# Mutating a nanobody against a Cohnella LytTR domain protein

The target was a Cohnella protein containing a DNA-binding domain of the LytTR family of transcriptional regulators; the sequence used may represent a single domain.

Target sequence: MWLSVTRDQEGRSGLLNVSIEDVLYLESDFEKWVRVHTREEHFYIAGTLIYWTNAFQAAGHAFQKVDRNIVVHEPKIKRLDPVFAMAYFDCEIDKHAKKITLAQKYYKELVRKAGQHELTIMIAAAT

Starting nanobody: QVQLQESGGGLVQAGGSLRLTCALSERDYEIVFLGWFRQPPGKEREFVASLNWKSGRTHYTDSVKGRFTISRDNAENTLYLQMNSLKTEDTAVYYCAAIAFSYDDPDDLYIYWGQGTQVTVSS

A model of the two together, with the target as the first chain:
């Protein structure tokens, strides 16, 4: 399944396709645009976080709102820092690794899912 | 609440081994993860190893992989850290930790820490 995105907020760069399986999370600045994050880069789509969350969930993809401005592709979470409630998308991380902050409610749900083996997540503080 | 007490620390020569023990007291809680953390002199507390309570799956920080083993004994309610091939950079206060939900209020998630045990590795 593919998502049509642009490299800039205005669409001047033209359309390109990103696989939904490469999408880690969506981010909004509460204006017009949604930023689509992959492992190495980000892209832009039109619309709202609510619209895209509904669309992905209806298509059977496990996207969840985890903060006001963040919707995560939940199976892509690989590491959780329980001290700061931060989620990472690789077990090995460096200073450039993409990460997201979790609201307390979602953080607790994620820990429970990981403990019940519904998700495979490494529990580790960042070093 | 969970109470944790570490033991087994001490002075050891580089290349040696130690086994840390963490006794857990049972309370009205649901343990989700167990782990070991360490605080080297003058540095922040850092992750060493974790164990998923239900599945038994383990994870290790890269610097200890192949040398340290986390395990538990459910019959004695005890968490272990077997530390082999010790290096001077392993010198730290070691803490066991439990991540648990309360049975009385299952939305309450806590991290419980032990008091710590000193490990000193001499060259």
């Amino acid at each position: 399944m593919w998502l049509s995105v642009t490299r800039d907020q205005e669409g001047r760069s033209g359309l390109l396709n990103v696989s939904i399986e490469d999408v880690l999370y969506l981010e909004s600045d509460f204006e017009k645009w949604v930023r689509v994050h992959t492992r190495e880069e980000h892209f832009y789509i039109a619309g709202t976080l609510i619209y895209w969350t509904n669309a992905f969930q209806a298509a059977g993809h496990a996207f969840q709102k985890v903060d006001r401005n963040i919707v995560v592709h939940e199976p892509k979470i690989k590491r959780l820092d329980p001290v700061f409630a931060m989620a990472y998308f690789d077990c090995e991380i460096d200073k450039h690794a993409k990460k997201i902050t979790l609201a307390q409610k979602y953080y607790k749900e994620l820990v429970r899912k990981a403990g019940q083996h519904e998700l495979t997540i490494m529990i580790a503080a960042a070093t | 609440q969970v109470q944790l007490q570490e033991s087994g620390g001490g002075l050891v020569q580089a290349g040696g081994s130690l086994r840390l023990t963490c006794a857990l007291s049972e309370r009205d809680y649901e343990i989700v993860f167990l782990g070991w953390f360490r605080q080297p002199p003058g540095k922040e507390r850092e992750f060493v190893a974790s164990l998923n309570w239900k599945s038994g799956r383990t994870h290790y920080t890269d610097s200890v992989k192949g040398r340290f083993t986390i395990s538990r004994d459910n019959a004695e309610n005890t968490l272990y850290l077997q530390m082999n091939s010790l290096k001077t950079e392993d010198t730290a206060v070691y803490y066991c930790a439990a991540i648990a939900f309360s049975y009385d209020d299952p939305d309450d998630l806590y991290i419980y820490w032990g008091q710590g045990t000193q490990v000193t590795v001499s060259s």

The site comprised a helical face running from target Gln104 to Gln116, the following loop from His117 to Thr127, and other loop residues including Pro82. Numbering is sequential along each chain and follows no antibody scheme.

All structures were computed, and every effect on binding was judged from the modelled interface rather than measured. Each round mutated the best design so far, called the reference.

## Round 1

Four nanobody mutations came together: serine 55 to aspartate and arginine 57 to tyrosine in CDR2, and proline 106 to glutamine and leucine 109 to valine in CDR3. Ser55 had rested against target His117, Arg57 had hydrogen-bonded to Thr120, Pro106 had made a backbone hydrogen bond to Arg112, and Leu109 had touched Tyr107, Lys108 and Val111.

The result was a large predicted gain, and the variant became the reference. Asp55 hydrogen-bonded to target His117, and Tyr57 lay against His117 and Thr120. The nanobody's unchanged Asn52 and Lys54 added hydrogen bonds to the Gly115 backbone and Gln116, respectively. Gln106 only grazed Arg112, and Val109 kept just Tyr107. A better-seated CDR2 was a plausible cause, though this round isolated no mutation.

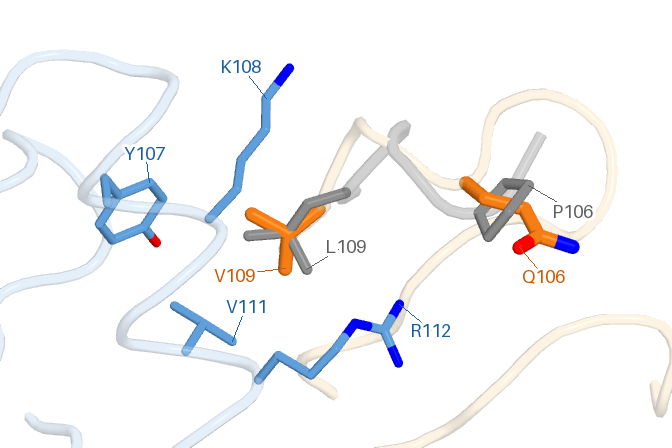
Leucine 109 to valine and proline 106 to glutamine, with old side chains gray, new ones orange, and target Tyr107, Lys108, Val111 and Arg112 blue. Each close-up shows one of several predicted models, with close polar atoms joined by dashes; the text counts only contacts that most of the models share.

## Round 2

The mutations were tyrosine 57 to asparagine, isoleucine 99 to tyrosine and phenylalanine 101 to glutamate. On the target, Tyr57 had contacted His117 and Thr120, Ile99 had met Pro82 and Ile123, and Phe101 had covered Val111 and Arg112.

A large predicted loss followed, with no reliable placement of the nanobody. Removing two aromatic contacts or crowding position 99 could have been responsible.

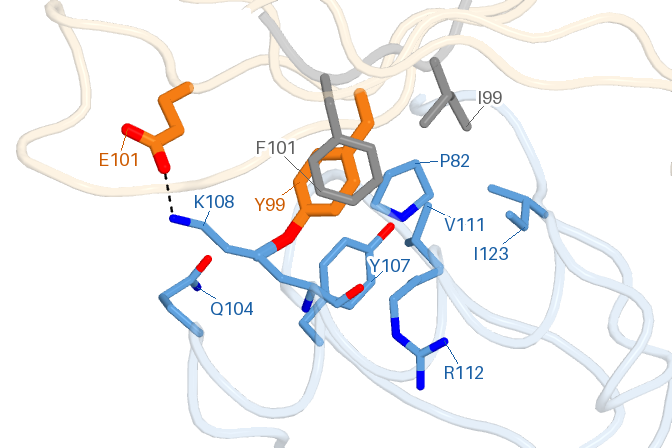
Isoleucine 99 to tyrosine and phenylalanine 101 to glutamate, near target Pro82, Val111, Arg112 and Ile123.

## Round 3

This round combined glutamate 30 to aspartate, phenylalanine 33 to tyrosine, asparagine 52 to glutamine and tyrosine 57 to glutamate. In CDR1, Glu30 had formed a salt bridge with target Arg112, and Phe33 had touched Ala114, Gly115 and Ile123. Asn52 had hydrogen-bonded to the backbone of Ala114 and Gly115, while Tyr57 had covered His117 and Thr120.

Together they produced a large predicted loss and an uncertain pose. Three mutations were conservative, but even small changes in length can misalign polar contacts.

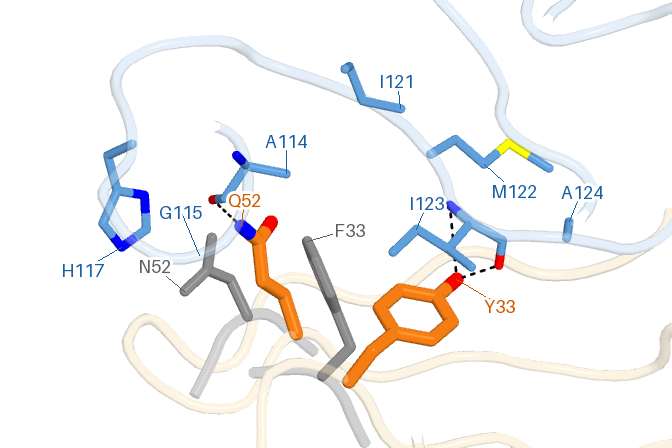
Phenylalanine 33 to tyrosine and asparagine 52 to glutamine, beside target Ala114, Gly115 and Ile123.

## Round 4

The only mutation was valine 109 to proline, at a CDR3 position that had touched target Tyr107.

The predicted loss was large, and no dependable complex emerged. Proline restricts the backbone, which may have been unsuitable with the surrounding CDR3 sequence as it then stood.

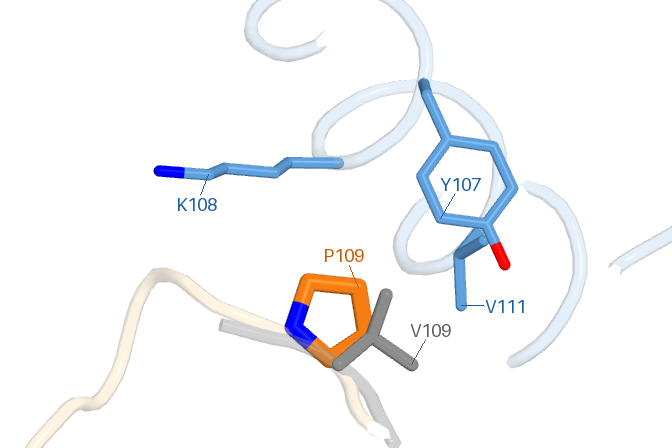
Valine 109 to proline, facing target Tyr107, Lys108 and Val111.

## Round 5

Valine 32 to isoleucine accompanied phenylalanine 33 to arginine and glutamine 106 to aspartate. Val32 had brushed target Val111 and Gly115, Phe33 had sat against Ala114, Gly115 and Ile123, and Gln106 had grazed Arg112.

This variant showed a large predicted loss and could not be placed with confidence. Putting charged arginine against a nonpolar patch was one likely cost.

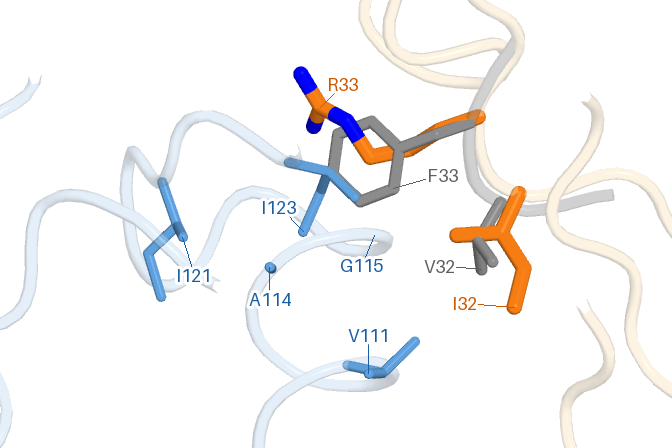
Phenylalanine 33 to arginine and valine 32 to isoleucine, overlaid on the reference pose near target Val111, Ala114, Gly115 and Ile123.

## Round 6

Isoleucine 99 to leucine altered a CDR3 residue that had contacted target Pro82 and Ile123.

It brought a predicted gain and was carried forward. Leu99 kept both contacts and also reached target Val111, while nanobody Phe37 picked up Ala124. Moving the side chain's branch outward probably fitted this hydrophobic patch better without adding bulk.

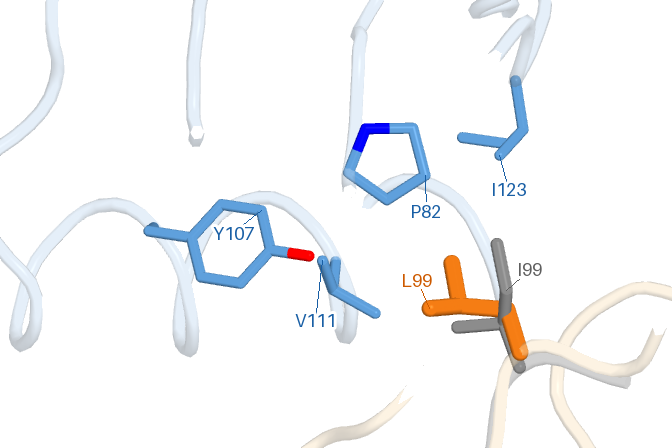
Isoleucine 99 to leucine, among target Pro82, Tyr107, Val111 and Ile123.

## Round 7

Tyrosine 57 to arginine restored the starting residue where the ring had lain against target His117 and Thr120.

The reversal gave a large predicted loss. Arg57 scarcely reached either partner. Nanobody Lys54 gained contact with His117 and Lys65 a salt bridge with Glu92, but Phe33, Phe37 and Phe47 lost target Gly115, Ala124 and Met122, respectively. This suggested that tyrosine helped seat the wider interface and had contributed in round 1.

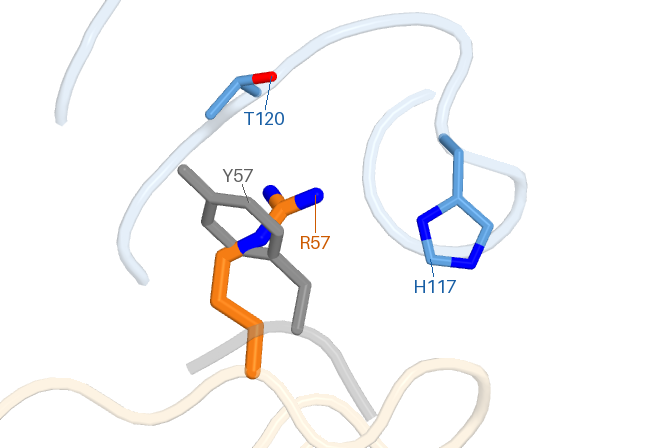
Tyrosine 57 to arginine, beside target His117 and Thr120.

## Round 8

Tyrosine 57 to tryptophan changed the ring that had covered target His117 and Thr120.

A large loss was predicted. Trp57 kept both contacts, but nanobody Asn52 lost its hydrogen bond to Ala114, Phe37 left Ala124, and Asp62 no longer pressed against Glu92. The bigger ring may have shifted the nanobody on its site.

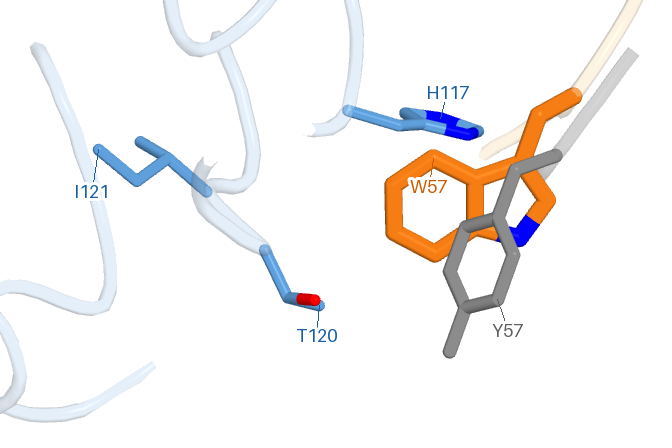
Tyrosine 57 to tryptophan, with target His117, Thr120 and Ile121.

## Round 9

Next came tyrosine 57 to serine, again at the contact with target His117 and Thr120.

This too ended in a large predicted loss. Ser57 only brushed His117, and nanobody Lys54 stopped packing against Gln116. A hydroxyl without the ring apparently could not span this surface.

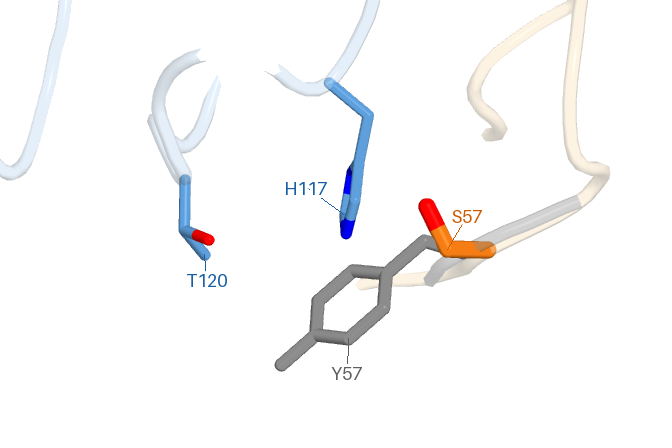
Tyrosine 57 to serine, near target His117 and Thr120.

## Round 10

The variant carried aspartate 55 to serine, tyrosine 57 to arginine and valine 109 to phenylalanine. Asp55 had hydrogen-bonded to target His117, Tyr57 had touched His117 and Thr120, and Val109 had met Tyr107.

The outcome was a large predicted loss, with the pose unresolved. Arg57 had been costly alone and might have sufficed, leaving the other two effects unknown.

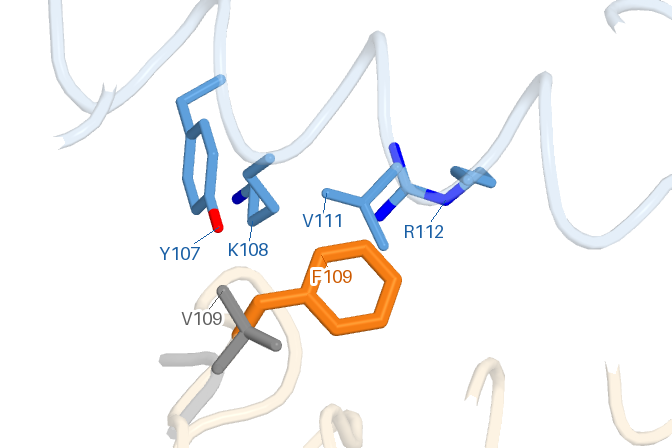
Valine 109 to phenylalanine, facing target Tyr107, Lys108, Val111 and Arg112.

## Round 11

Three CDR3 mutations were combined: tyrosine 103 to arginine, valine 109 to proline and isoleucine 111 to methionine. Tyr103 had lacked a consistent partner, Val109 had touched target Tyr107, and Ile111 had touched target Pro82.

A predicted gain made this the new reference. Pro109 contacted target Tyr107, Lys108 and Val111, Met111 stayed on Pro82, and Arg103 found no lasting contact. Nanobody Asp108 lost its salt bridge to target Lys108. Given round 4, proline's fit probably depended on its surroundings, which now included Leu99, Arg103 and Met111.

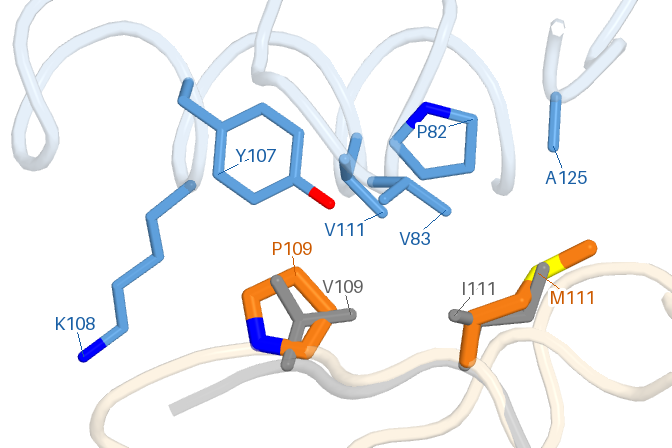
Valine 109 to proline and isoleucine 111 to methionine, near target Pro82, Tyr107, Lys108 and Val111.

## Round 12

Asparagine 52 to aspartate was joined by aspartate 108 to phenylalanine and proline 109 to arginine. Asn52 had hydrogen-bonded to the target backbone at Ala114 and Gly115, Asp108 had skimmed Gln104 and Lys108, and Pro109 had rested on Tyr107, Lys108 and Val111.

The set registered a large predicted loss and yielded no trustworthy pose. Aspartate lacks asparagine's hydrogen-bond donor, and arginine may have been repelled by target Lys108.

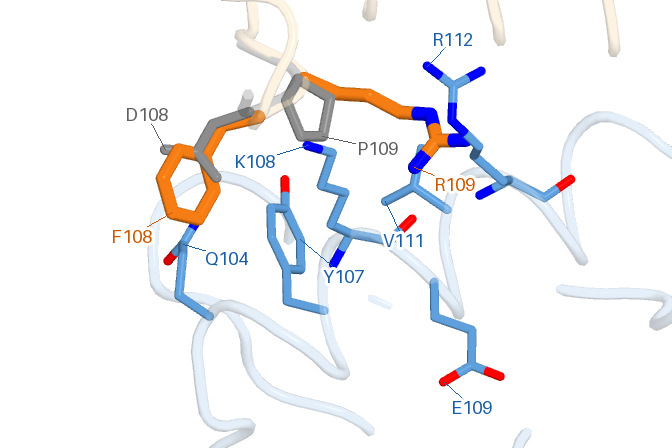
Proline 109 to arginine and aspartate 108 to phenylalanine, overlaid on the reference pose by target Gln104, Tyr107, Lys108 and Val111.

## Round 13

The mutations were tyrosine 57 to alanine, phenylalanine 101 to leucine and aspartate 108 to threonine. Tyr57 had covered target His117 and Thr120, Phe101 had spanned Lys108, Val111 and Arg112, and Asp108 had lightly touched Gln104 and Lys108.

They led to a large predicted loss. Ala57 only grazed His117, Leu101 kept just Arg112, and Thr108 remained peripheral. Nanobody Glu30 lost its salt bridge to Arg112, Glu44 left Thr127, and Leu99 left Pro82. Losing two rings probably loosened the packing.

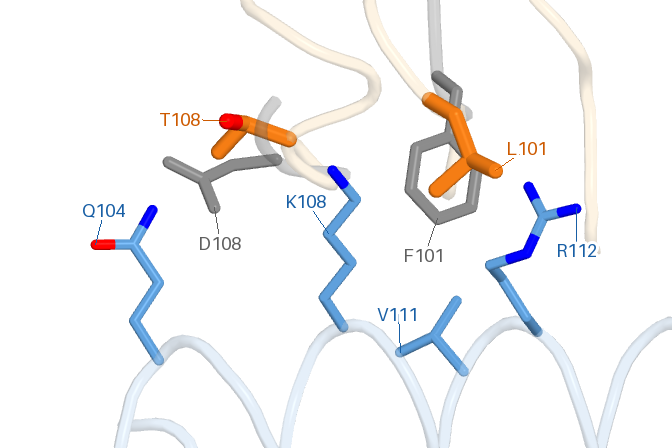
Phenylalanine 101 to leucine and aspartate 108 to threonine, with target Gln104, Lys108, Val111 and Arg112.

## Round 14

Glutamate 30 to aspartate came with leucine 99 to glutamine and proline 109 to serine. Glu30 had paired with target Arg112, Leu99 had contacted Pro82, Val111 and Ile123, and Pro109 had met Tyr107, Lys108 and Val111.

The prediction was a large loss, without a credible binding geometry. Two polar replacements around target Val111 may have disrupted hydrophobic packing.

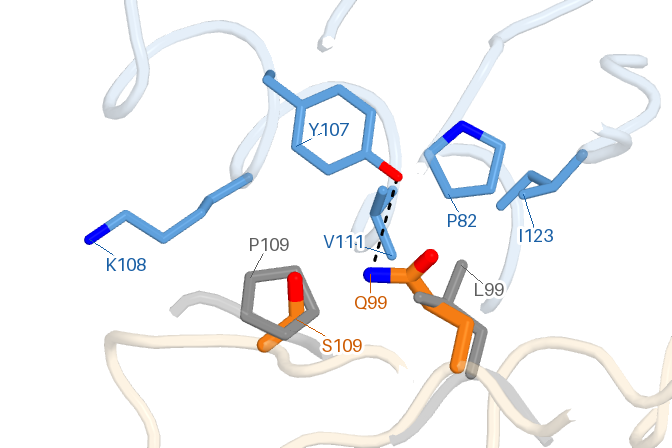
Leucine 99 to glutamine and proline 109 to serine, among target Pro82, Tyr107, Val111 and Ile123.

## Round 15

This round introduced phenylalanine 33 to tyrosine, phenylalanine 101 to tyrosine and aspartate 107 to alanine. Phe33 had touched target Ala114, Gly115 and Ile123, Phe101 had covered Lys108, Val111 and Arg112, and Asp107 had brushed Lys108.

A large predicted loss resulted, and the placement was uncertain. As in round 3, a hydroxyl at position 33 may have lacked room or a partner, though it was never tested alone.

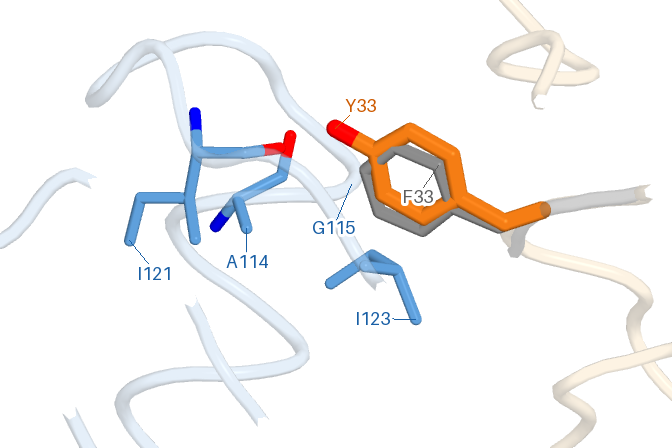
Phenylalanine 33 to tyrosine, overlaid on the reference pose near target Ala114, Gly115, Ile121 and Ile123.

## The best design and the target's preferences

The round 11 variant was best overall, with a confidently modelled interface and a large predicted gain over the start. It carried Asp55, Tyr57 and Gln106 from round 1, Leu99 from round 6, and Arg103, Pro109 and Met111 from round 11.

Final nanobody: QVQLQESGGGLVQAGGSLRLTCALSERDYEIVFLGWFRQPPGKEREFVASLNWKDGYTHYTDSVKGRFTISRDNAENTLYLQMNSLKTEDTAVYYCAALAFSRDDQDDPYMYWGQGTQVTVSS

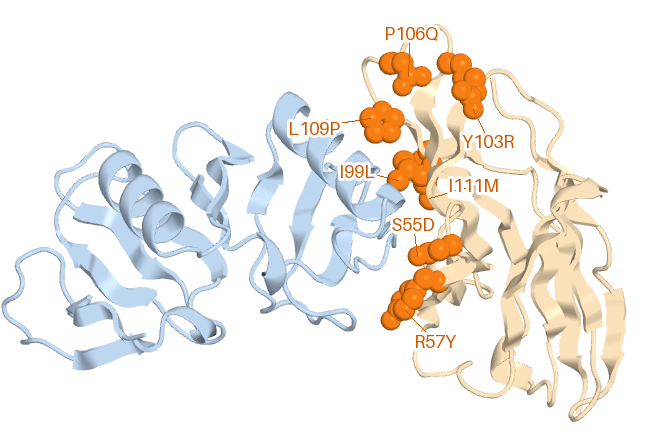
The final complex, with the target pale blue, the nanobody pale orange, and side chains that differ from the start as orange spheres.

The predictions most clearly favored tyrosine at nanobody position 57, against target His117 and Thr120, and leucine at 99, among Pro82, Val111 and Ile123. Both preferences rested on single mutations.

Less directly, they favored phenylalanines at 33 and 101 against the target helix, with polar partners nearby: Glu30 for target Arg112, Asn52 for the Ala114 and Gly115 backbone, and Asp55 for His117. Proline at 109 was favored only alongside the other CDR3 changes.

The predictions argued against arginine, tryptophan or serine at 57. Combined mutations also suggested avoiding polar or charged replacements at 33, 99, 101 and 109, where the favored side chains met largely nonpolar surface.